# Side-chain replacements in a minibinder against a cyanobacterial antitoxin domain

The starting design is a 91-residue helical minibinder that lays its second and third helices across a largely helical target, an antitoxin Xre/MbcA/ParS-like toxin-binding domain-containing protein from Cyanobacteriota.

Target sequence: MANISSNLFSSEDTNVWLSLQRAICNSAGFQRWKSELPSDILDKTPLEHLVRRYLRETLETLAY

Starting design: SEEELLRAARAFLEEFFRVAGVKSKRKKRKATNTLMDIFGTIVKLHSGNEKYIRKAFALLGKELKSLYIEKFGHNPKVERVFDNFISFLEN

Predicted complex (target, then binder):
Amino acid sequence: MANISSNLFSSEDTNVWLSLQRAICNSAGFQRWKSELPSDILDKTPLEHLVRRYLRETLETLAY
Amino acid sequence: SEEELLRAARAFLEEFFRVAGVKSKRKKRKATNTLMDIFGTIVKLHSGNEKYIRKAFALLGKELKSLYIEKFGHNPKVERVFDNFISFLEN
Repeated sequence: MANISSNLFSSEDTNVWLSLQRAICNSAGFQRWKSELPSDILDKTPLEHLVRRYLRETLETLAY
Repeated sequence: SEEELLRAARAFLEEFFRVAGVKSKRKKRKATNTLMDIFGTIVKLHSGNEKYIRKAFALLGKELKSLYIEKFGHNPKVERVFDNFISFLEN
């Protein structure tokens, strides 16, 4: 049984959010983007923050 | 169906670009490729669970709306595009 820690993320919305993060992590675009980051950033940055940064940079590209 | 959800996501992006005033074909193509890659991956990972796919799409829409407002400020016309997409997914 693939299980997310239920004592930290027990709500249905929390489970969907974790699944969304997993989907983004499995996307080819995210993996390429992540591979270009410094390893110290990767080590210090929780997945949720990396996902938000990726989405933020995607939107910021539209500004330029 | 899952194909209908992906068509709705693409239609949402096209409407978002139009209302937000994004004119550059290159920028629209890049953002579309990135975001449709994510929508498609959600469908692939959760194939057969449309309820879950809808919730994931809606959460992504809410996050993108929040990030848009953070970067560009409130824009009622753009926010309505996000809200229409989210409402479609949640109903």

Binder helix 2 runs from the target's C-terminus past target T58, S27 and A23. Helix 3 follows target V16, W17, L20 and L55, while binder F16, F17 and V22 gather around target L62. All structures and binding effects here come from prediction, not from experiment. Each variant is built on the current lead, initially the starting design, and replacements always refer to the binder.

1. F17V/L64N/K71R changes the residues touching target L62, target L55 and L59, and target E60, respectively. Predicted affinity is far lower than for the starting design. The variant cannot be placed reliably, so its contacts are unknown. Shrinking one hydrophobic side chain and making another polar plausibly undermines the interface.

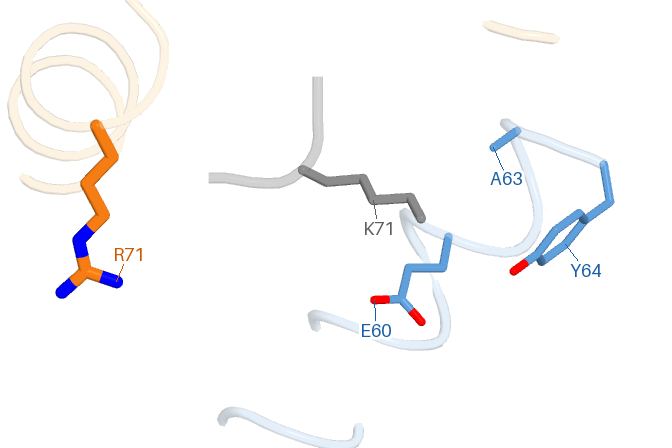
K71R, with the variant overlaid on the earlier pose, shows the old side chain in gray, the new in orange and target E60, A63 and Y64 in blue. These views use one predicted model apiece and draw its polar contacts as dashes; a bond that most other predictions lack is treated as absent in the text.

2. T34L/E63I replaces a threonine against target Y54 and T58, and a glutamate that touches target W17 and forms a salt bridge with target R52. The pair is predicted to strengthen binding and becomes the current lead. L34 keeps target T58, while I63 meets target I4 and W17. Nonpolar contact may compensate for the salt bridge, but neither replacement is tested alone.

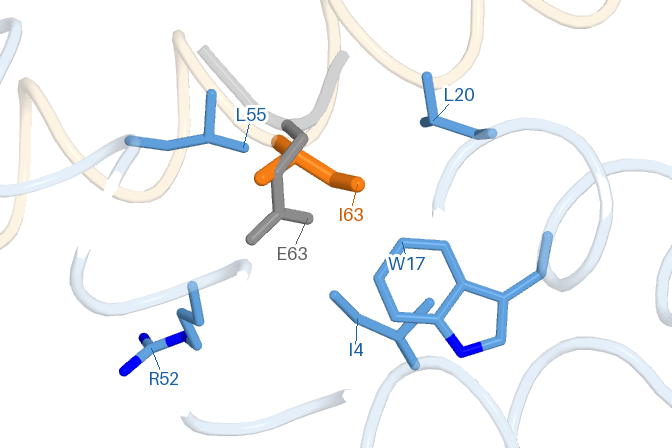
E63I is shown among target I4, W17 and R52.

3. H46Y/K55W/I63S alters a hydrogen-bond partner of target S19, a lysine that touches target V16 and pairs with target E12, and the new isoleucine beside target W17. It scores below the current lead. Y46 still bonds to target S19 and W55 reaches target D13, but the salt bridge disappears and S63 makes little contact. Binder I42 and L59 also leave target L20, suggesting poorer hydrophobic coverage.

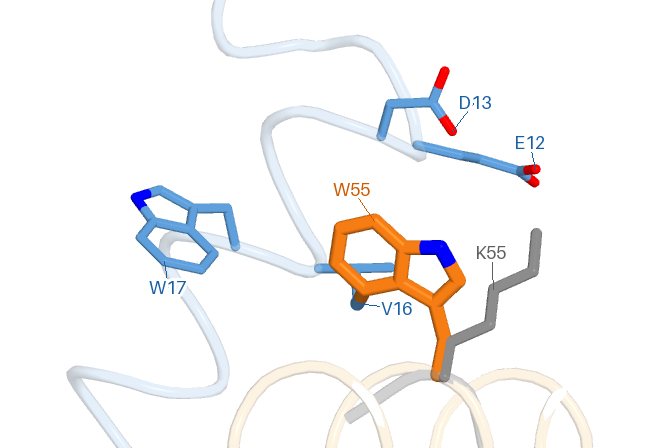
K55W appears beside target E12, D13 and V16.

4. K27R/D37P changes two residues that hydrogen-bond to the target backbone, K27 at Y64 and D37 at A28 and G29. The predicted effect is strongly negative. R27 keeps its bond and adds one to target T61, whereas P37 has no stable partner. Proline is the likelier culprit, since it cannot replace those side-chain bonds and may distort helix 2.

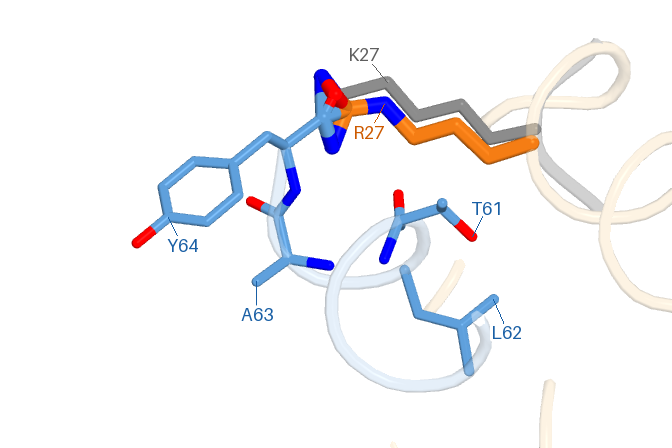
K27R is drawn with target T61, L62 and Y64.

5. L35Q/D37L exchanges a leucine resting on target T58 and the aspartate bonded to target A28 and G29. Predicted affinity is lower. Q35 hydrogen-bonds to target T58, but L37 only grazes its neighbours and binder A31 slips from target L62. The new bond probably cannot repay leaving the target's backbone groups unpartnered.

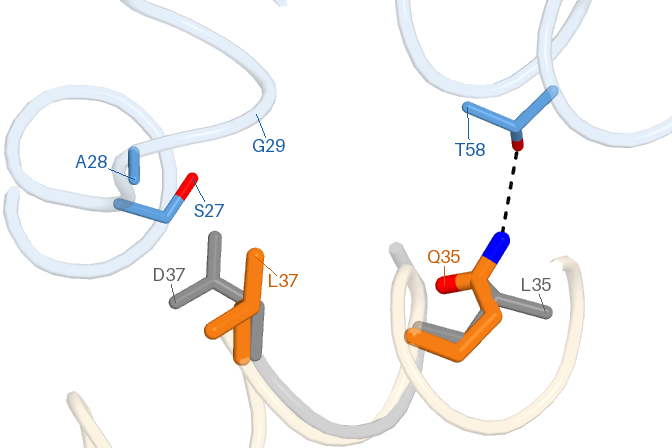
D37L and L35Q are shown with target S27, A28, G29 and T58.

6. In I42W/Y52I, the old isoleucine touches target L20, and the tyrosine covers target V16 and S19 while bonding to nearby backbone. The variant scores far below the current lead. W42 spreads from target V16 to A23, I52 makes no lasting contact, and binder H46 loses its bond to target S19. The bulky indole may displace its neighbours.

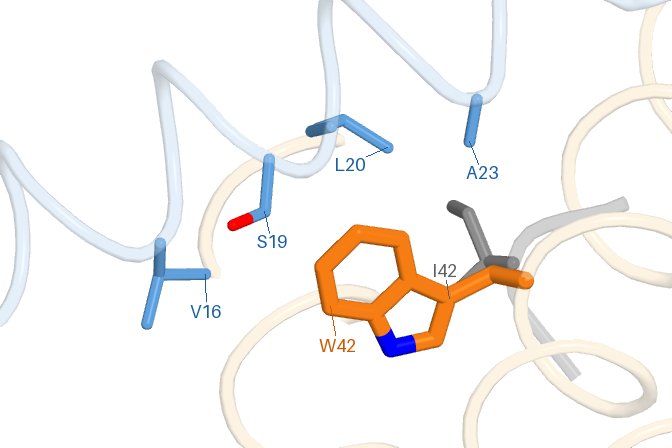
I42W faces target V16, S19, L20 and A23.

7. L34R/K71I replaces the leucine on target T58 and a lysine alongside target E60. This is predicted to be advantageous, and both replacements are carried forward. R34 lies against target Y54 and hydrogen-bonds to target T58, while I71 contacts target R56, L59 and E60. Either could help: arginine offers a long stem with a polar tip, and isoleucine adds nonpolar surface.

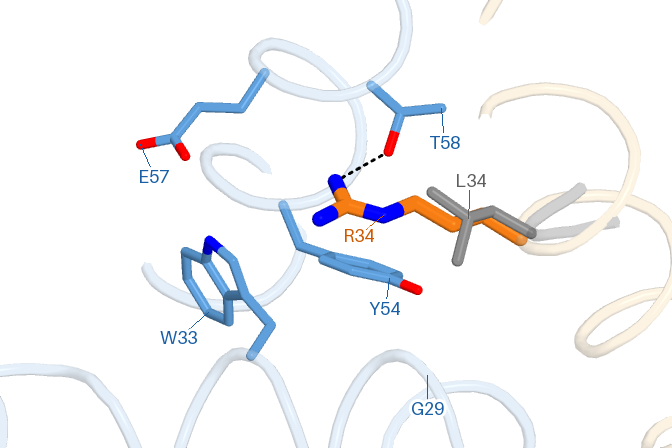
L34R is shown near target W33, Y54 and T58.

8. A31V/Y52E/A56I changes two alanines, one brushing target T58 and L62 and the other target V16 and L20, plus the tyrosine over target V16 and S19. Predicted affinity is higher, making this the current lead. V31 fits against target T58, T61 and L62, and I56 against target V16, S19 and L20. Filling these gaps apparently outweighs E52's scant contact and the loss of binder H46's bond to target S19.

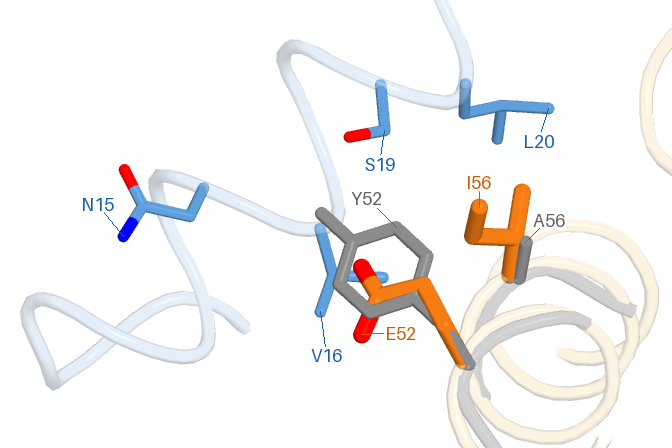
Y52E and A56I appear with target N15, V16, S19 and L20.

9. I38H/E70W replaces an isoleucine on target I24 and a glutamate bridging target R52 and R56. It is predicted to weaken binding. H38 gains hydrogen bonds to target S27 and Y54, but W70 hardly reaches target R56. Lost charge pairing, the cost of burying histidine, or both could explain this.

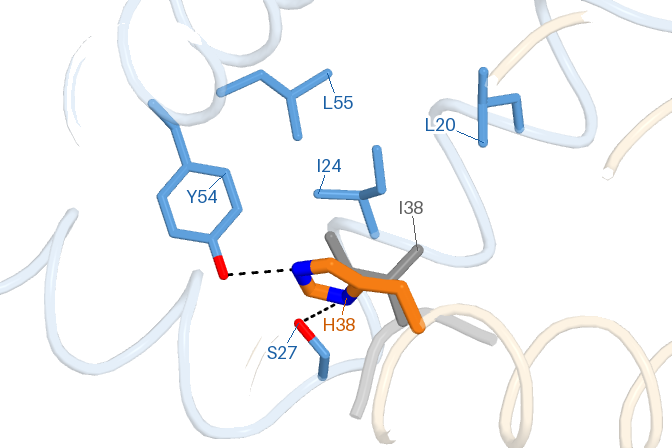
I38H sits among target I24, S27 and Y54.

10. V31T/T41S/L59M alters the valine by target T58, T61 and L62, a threonine on target A23 and N26, and a leucine spanning target L8, V16, W17 and L20. Predicted affinity is essentially unchanged, and the current lead stays. T31 retains target L62, S41 bonds to the backbone of target A23, and M59 meets target D13, V16 and W17. These conservative exchanges seem to preserve enough of the fit.

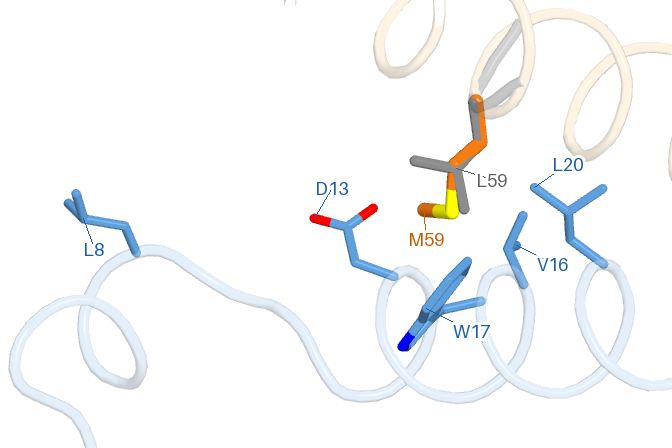
L59M is drawn with target L8, D13, V16, W17 and L20.

11. V31I/L60W enlarges the valine against target T58, T61 and L62 and the leucine between target L20 and L55. The combination is predicted to be severely damaging. W60 keeps the same partners, but I31 holds only target L62, which binder F17 and K27 now leave. Extra bulk at either position probably pries the surfaces apart.

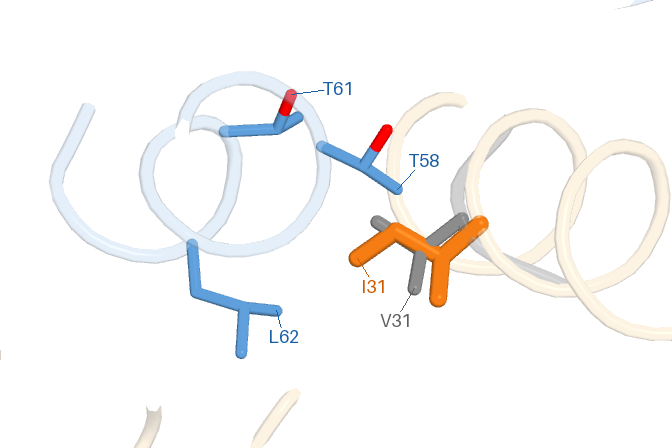
V31I is shown against target T58, T61 and L62.

12. L59A/I63E trims the leucine over target L8, V16, W17 and L20, and restores glutamate where isoleucine touches target I4 and W17. It scores about level with the current lead and is not kept. A59 makes only faint contact, while E63 recovers the salt bridge to target R52. The changes may offset each other, or both positions may be permissive.

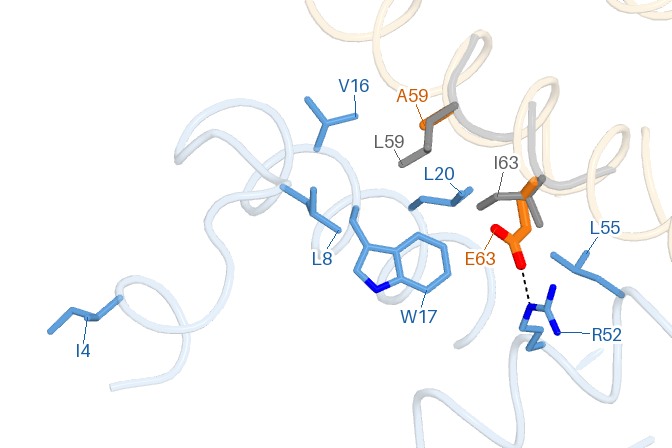
I63E and L59A appear beside target I4, V16, W17 and R52.

13. D37S/I56L/L60K changes the aspartate at target A28 and G29, the isoleucine on target V16, S19 and L20, and the leucine between target L20 and L55. The predicted effect is negative. L56 keeps its partners, but S37 loses the backbone bonds and K60 loses target L55. A charge in this nonpolar site likely adds to the cost.

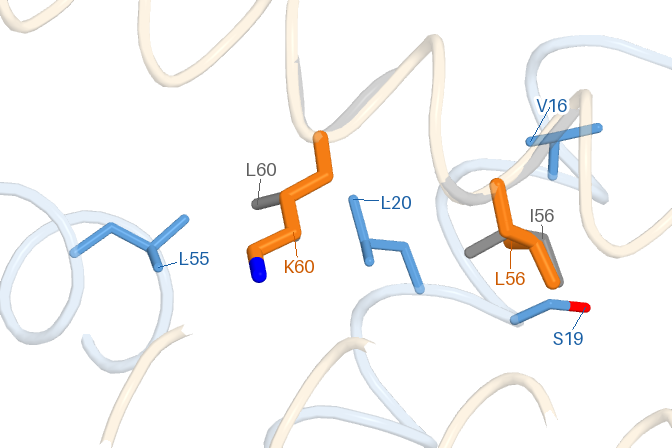
I56L and L60K are shown with target V16, S19, L20 and L55.

14. D37Q/T41S/L45T alters successive turns of helix 2, which touch target S27 through G29, target A23 and N26, and target R22, A23 and N26. The set is predicted to be tolerated, without displacing the current lead. Q37 and S41 bond to the target backbone at G29 and A23, while T45 falls out of steady contact. The leucine's contacts therefore look dispensable in this setting.

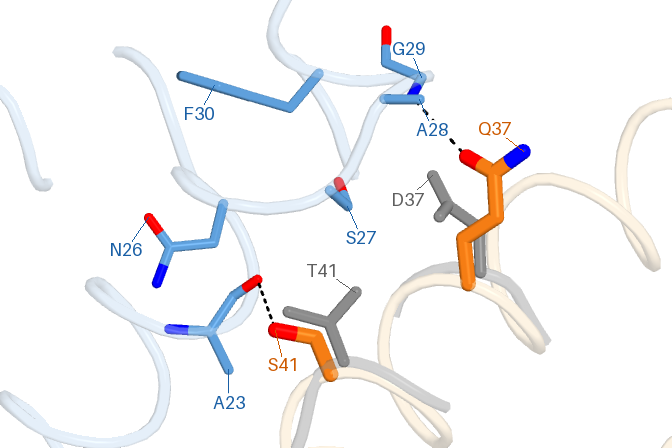
D37Q and T41S lie near target A23, N26, S27 and G29.

15. V31H/D37N replaces the valine among target T58, T61 and L62, and neutralizes the aspartate at target A28 and G29. Predicted affinity is lower. N37 keeps the backbone bonds and H31 bonds to target T58 and T61, yet binder K27 and F72 lose target L62. Histidine may crowd that corner, or the neutral amide may bond more weakly than a carboxylate.

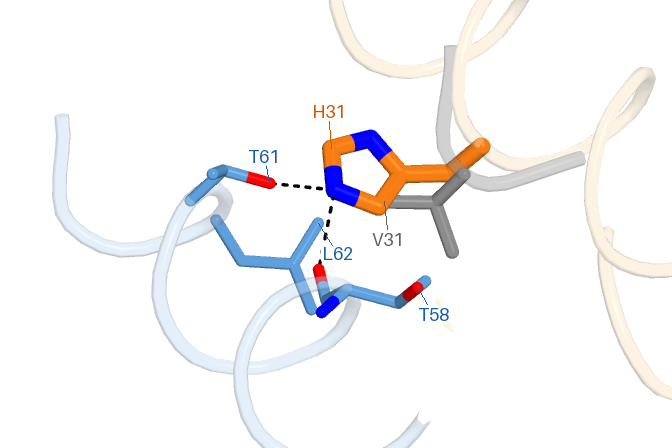
V31H is drawn beside target T58, T61 and L62.

16. L45M/I71D changes the leucine along target R22, A23 and N26 and the isoleucine on target R56, L59 and E60. The predicted effect is neutral, so the current lead stands. M45 keeps the same partners. D71 gives up target L59 and pairs with target R56, a gain perhaps cancelled by repulsion from target E60.

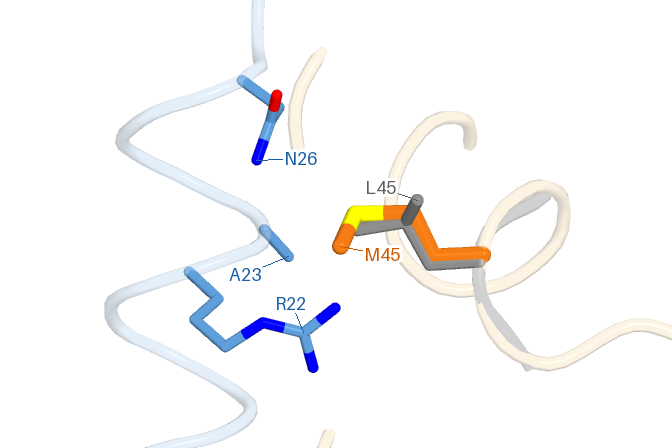
L45M is shown alongside target R22, A23 and N26.

17. L35W/I38Y/T41L enlarges the residues touching target T58, target I24, and target A23 and N26. It is predicted to weaken binding greatly. W35 shifts to target L59, Y38 hydrogen-bonds to target Y54, and L41 meets target N26 and S27. Meanwhile binder F17 loses target L62 and binder V31 loses target T58 and T61, suggesting that helix 2 no longer seats closely.

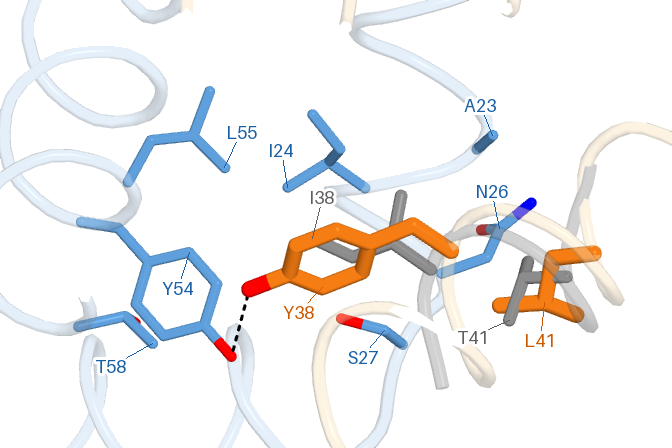
I38Y and T41L appear among target I24, N26, S27 and Y54.

18. D37S/L67W/E70D replaces the aspartate at target A28 and G29, a leucine against target R52, L55 and R56, and the glutamate pairing with those arginines. This variant scores below the current lead. W67 gains no new partners, D70 pairs only with target R56, and S37 again lacks the backbone bonds. The shorter polar side chains probably lack the necessary reach.

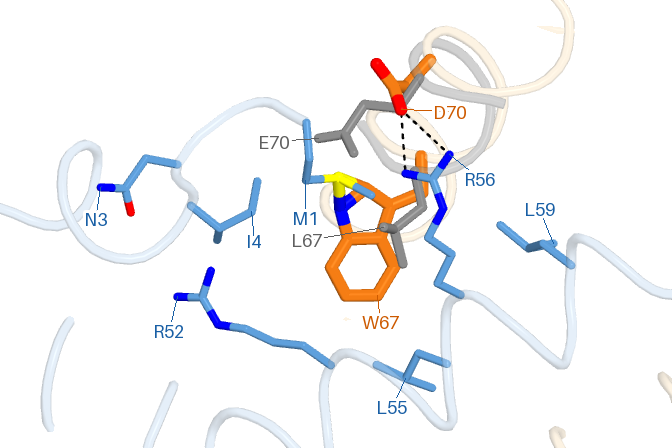
L67W and E70D are drawn with target R52, L55 and R56.

19. R34M/I42F/I71M changes the arginine on target Y54 and T58, an isoleucine on target A23, and another on target R56, L59 and E60. Predicted affinity is much lower. Both methionines keep their neighbours, though M34 loses the hydrogen bond to target T58, and F42 extends to target L20 and I24. The missing bond may matter, and the ring may act as a wedge, as suspected for W42.

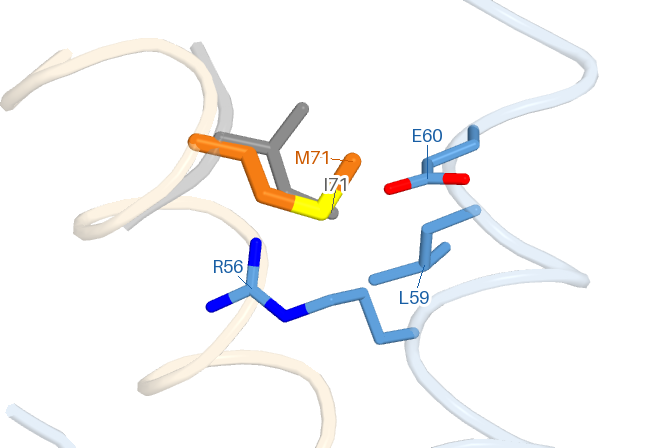
I71M is shown with target R56, L59 and E60.

The best design overall is variant 8, which carries A31V/T34R/Y52E/A56I/E63I/K71I relative to the start and has far higher predicted affinity.

Final design: SEEELLRAARAFLEEFFRVAGVKSKRKKRKVTNRLMDIFGTIVKLHSGNEKEIRKIFALLGKILKSLYIEIFGHNPKVERVFDNFISFLEN

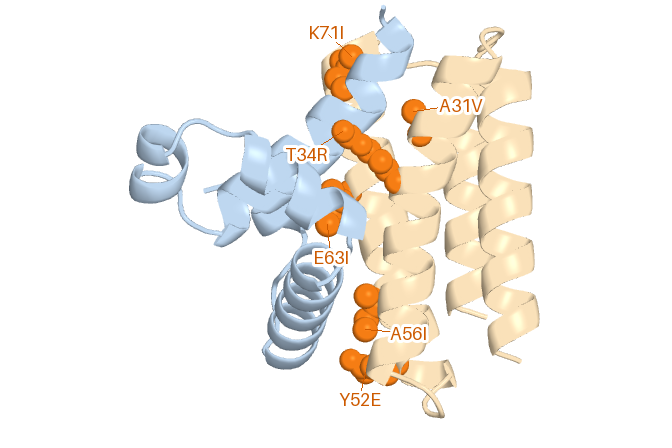
The final complex shows the target in pale blue and the binder in pale orange, with side chains that differ from the start as orange spheres.

The predictions favor a closely fitted, mostly aliphatic binder face, although grouped replacements make each positional preference an inference. Binder F16, F17, V22, V31 and F72 surround target L62, with a compact, branched side chain suiting position 31. Binder L35, I38 and I42 seat helix 2, while I56, L60, L64 and L67 cover the strip formed by target V16, L20, L55 and L59. Medium-sized hydrophobic residues suit these positions.

Around that face, the predictions favor polar groups with enough reach: binder R34 at target T58, D37 at the backbone of target A28 and G29 (glutamine appears tolerable), and E70 between target R52 and R56. Binder positions 45, 59, 63 and 71 look more forgiving, and position 41 accepts serine. They argue against aromatic rings at binder positions 31, 35, 38, 42 and 60, polar residues at 60 and 64, and proline, leucine or serine at 37. Extra local contacts seem to be worth little when they cost the fit elsewhere, especially around target L62.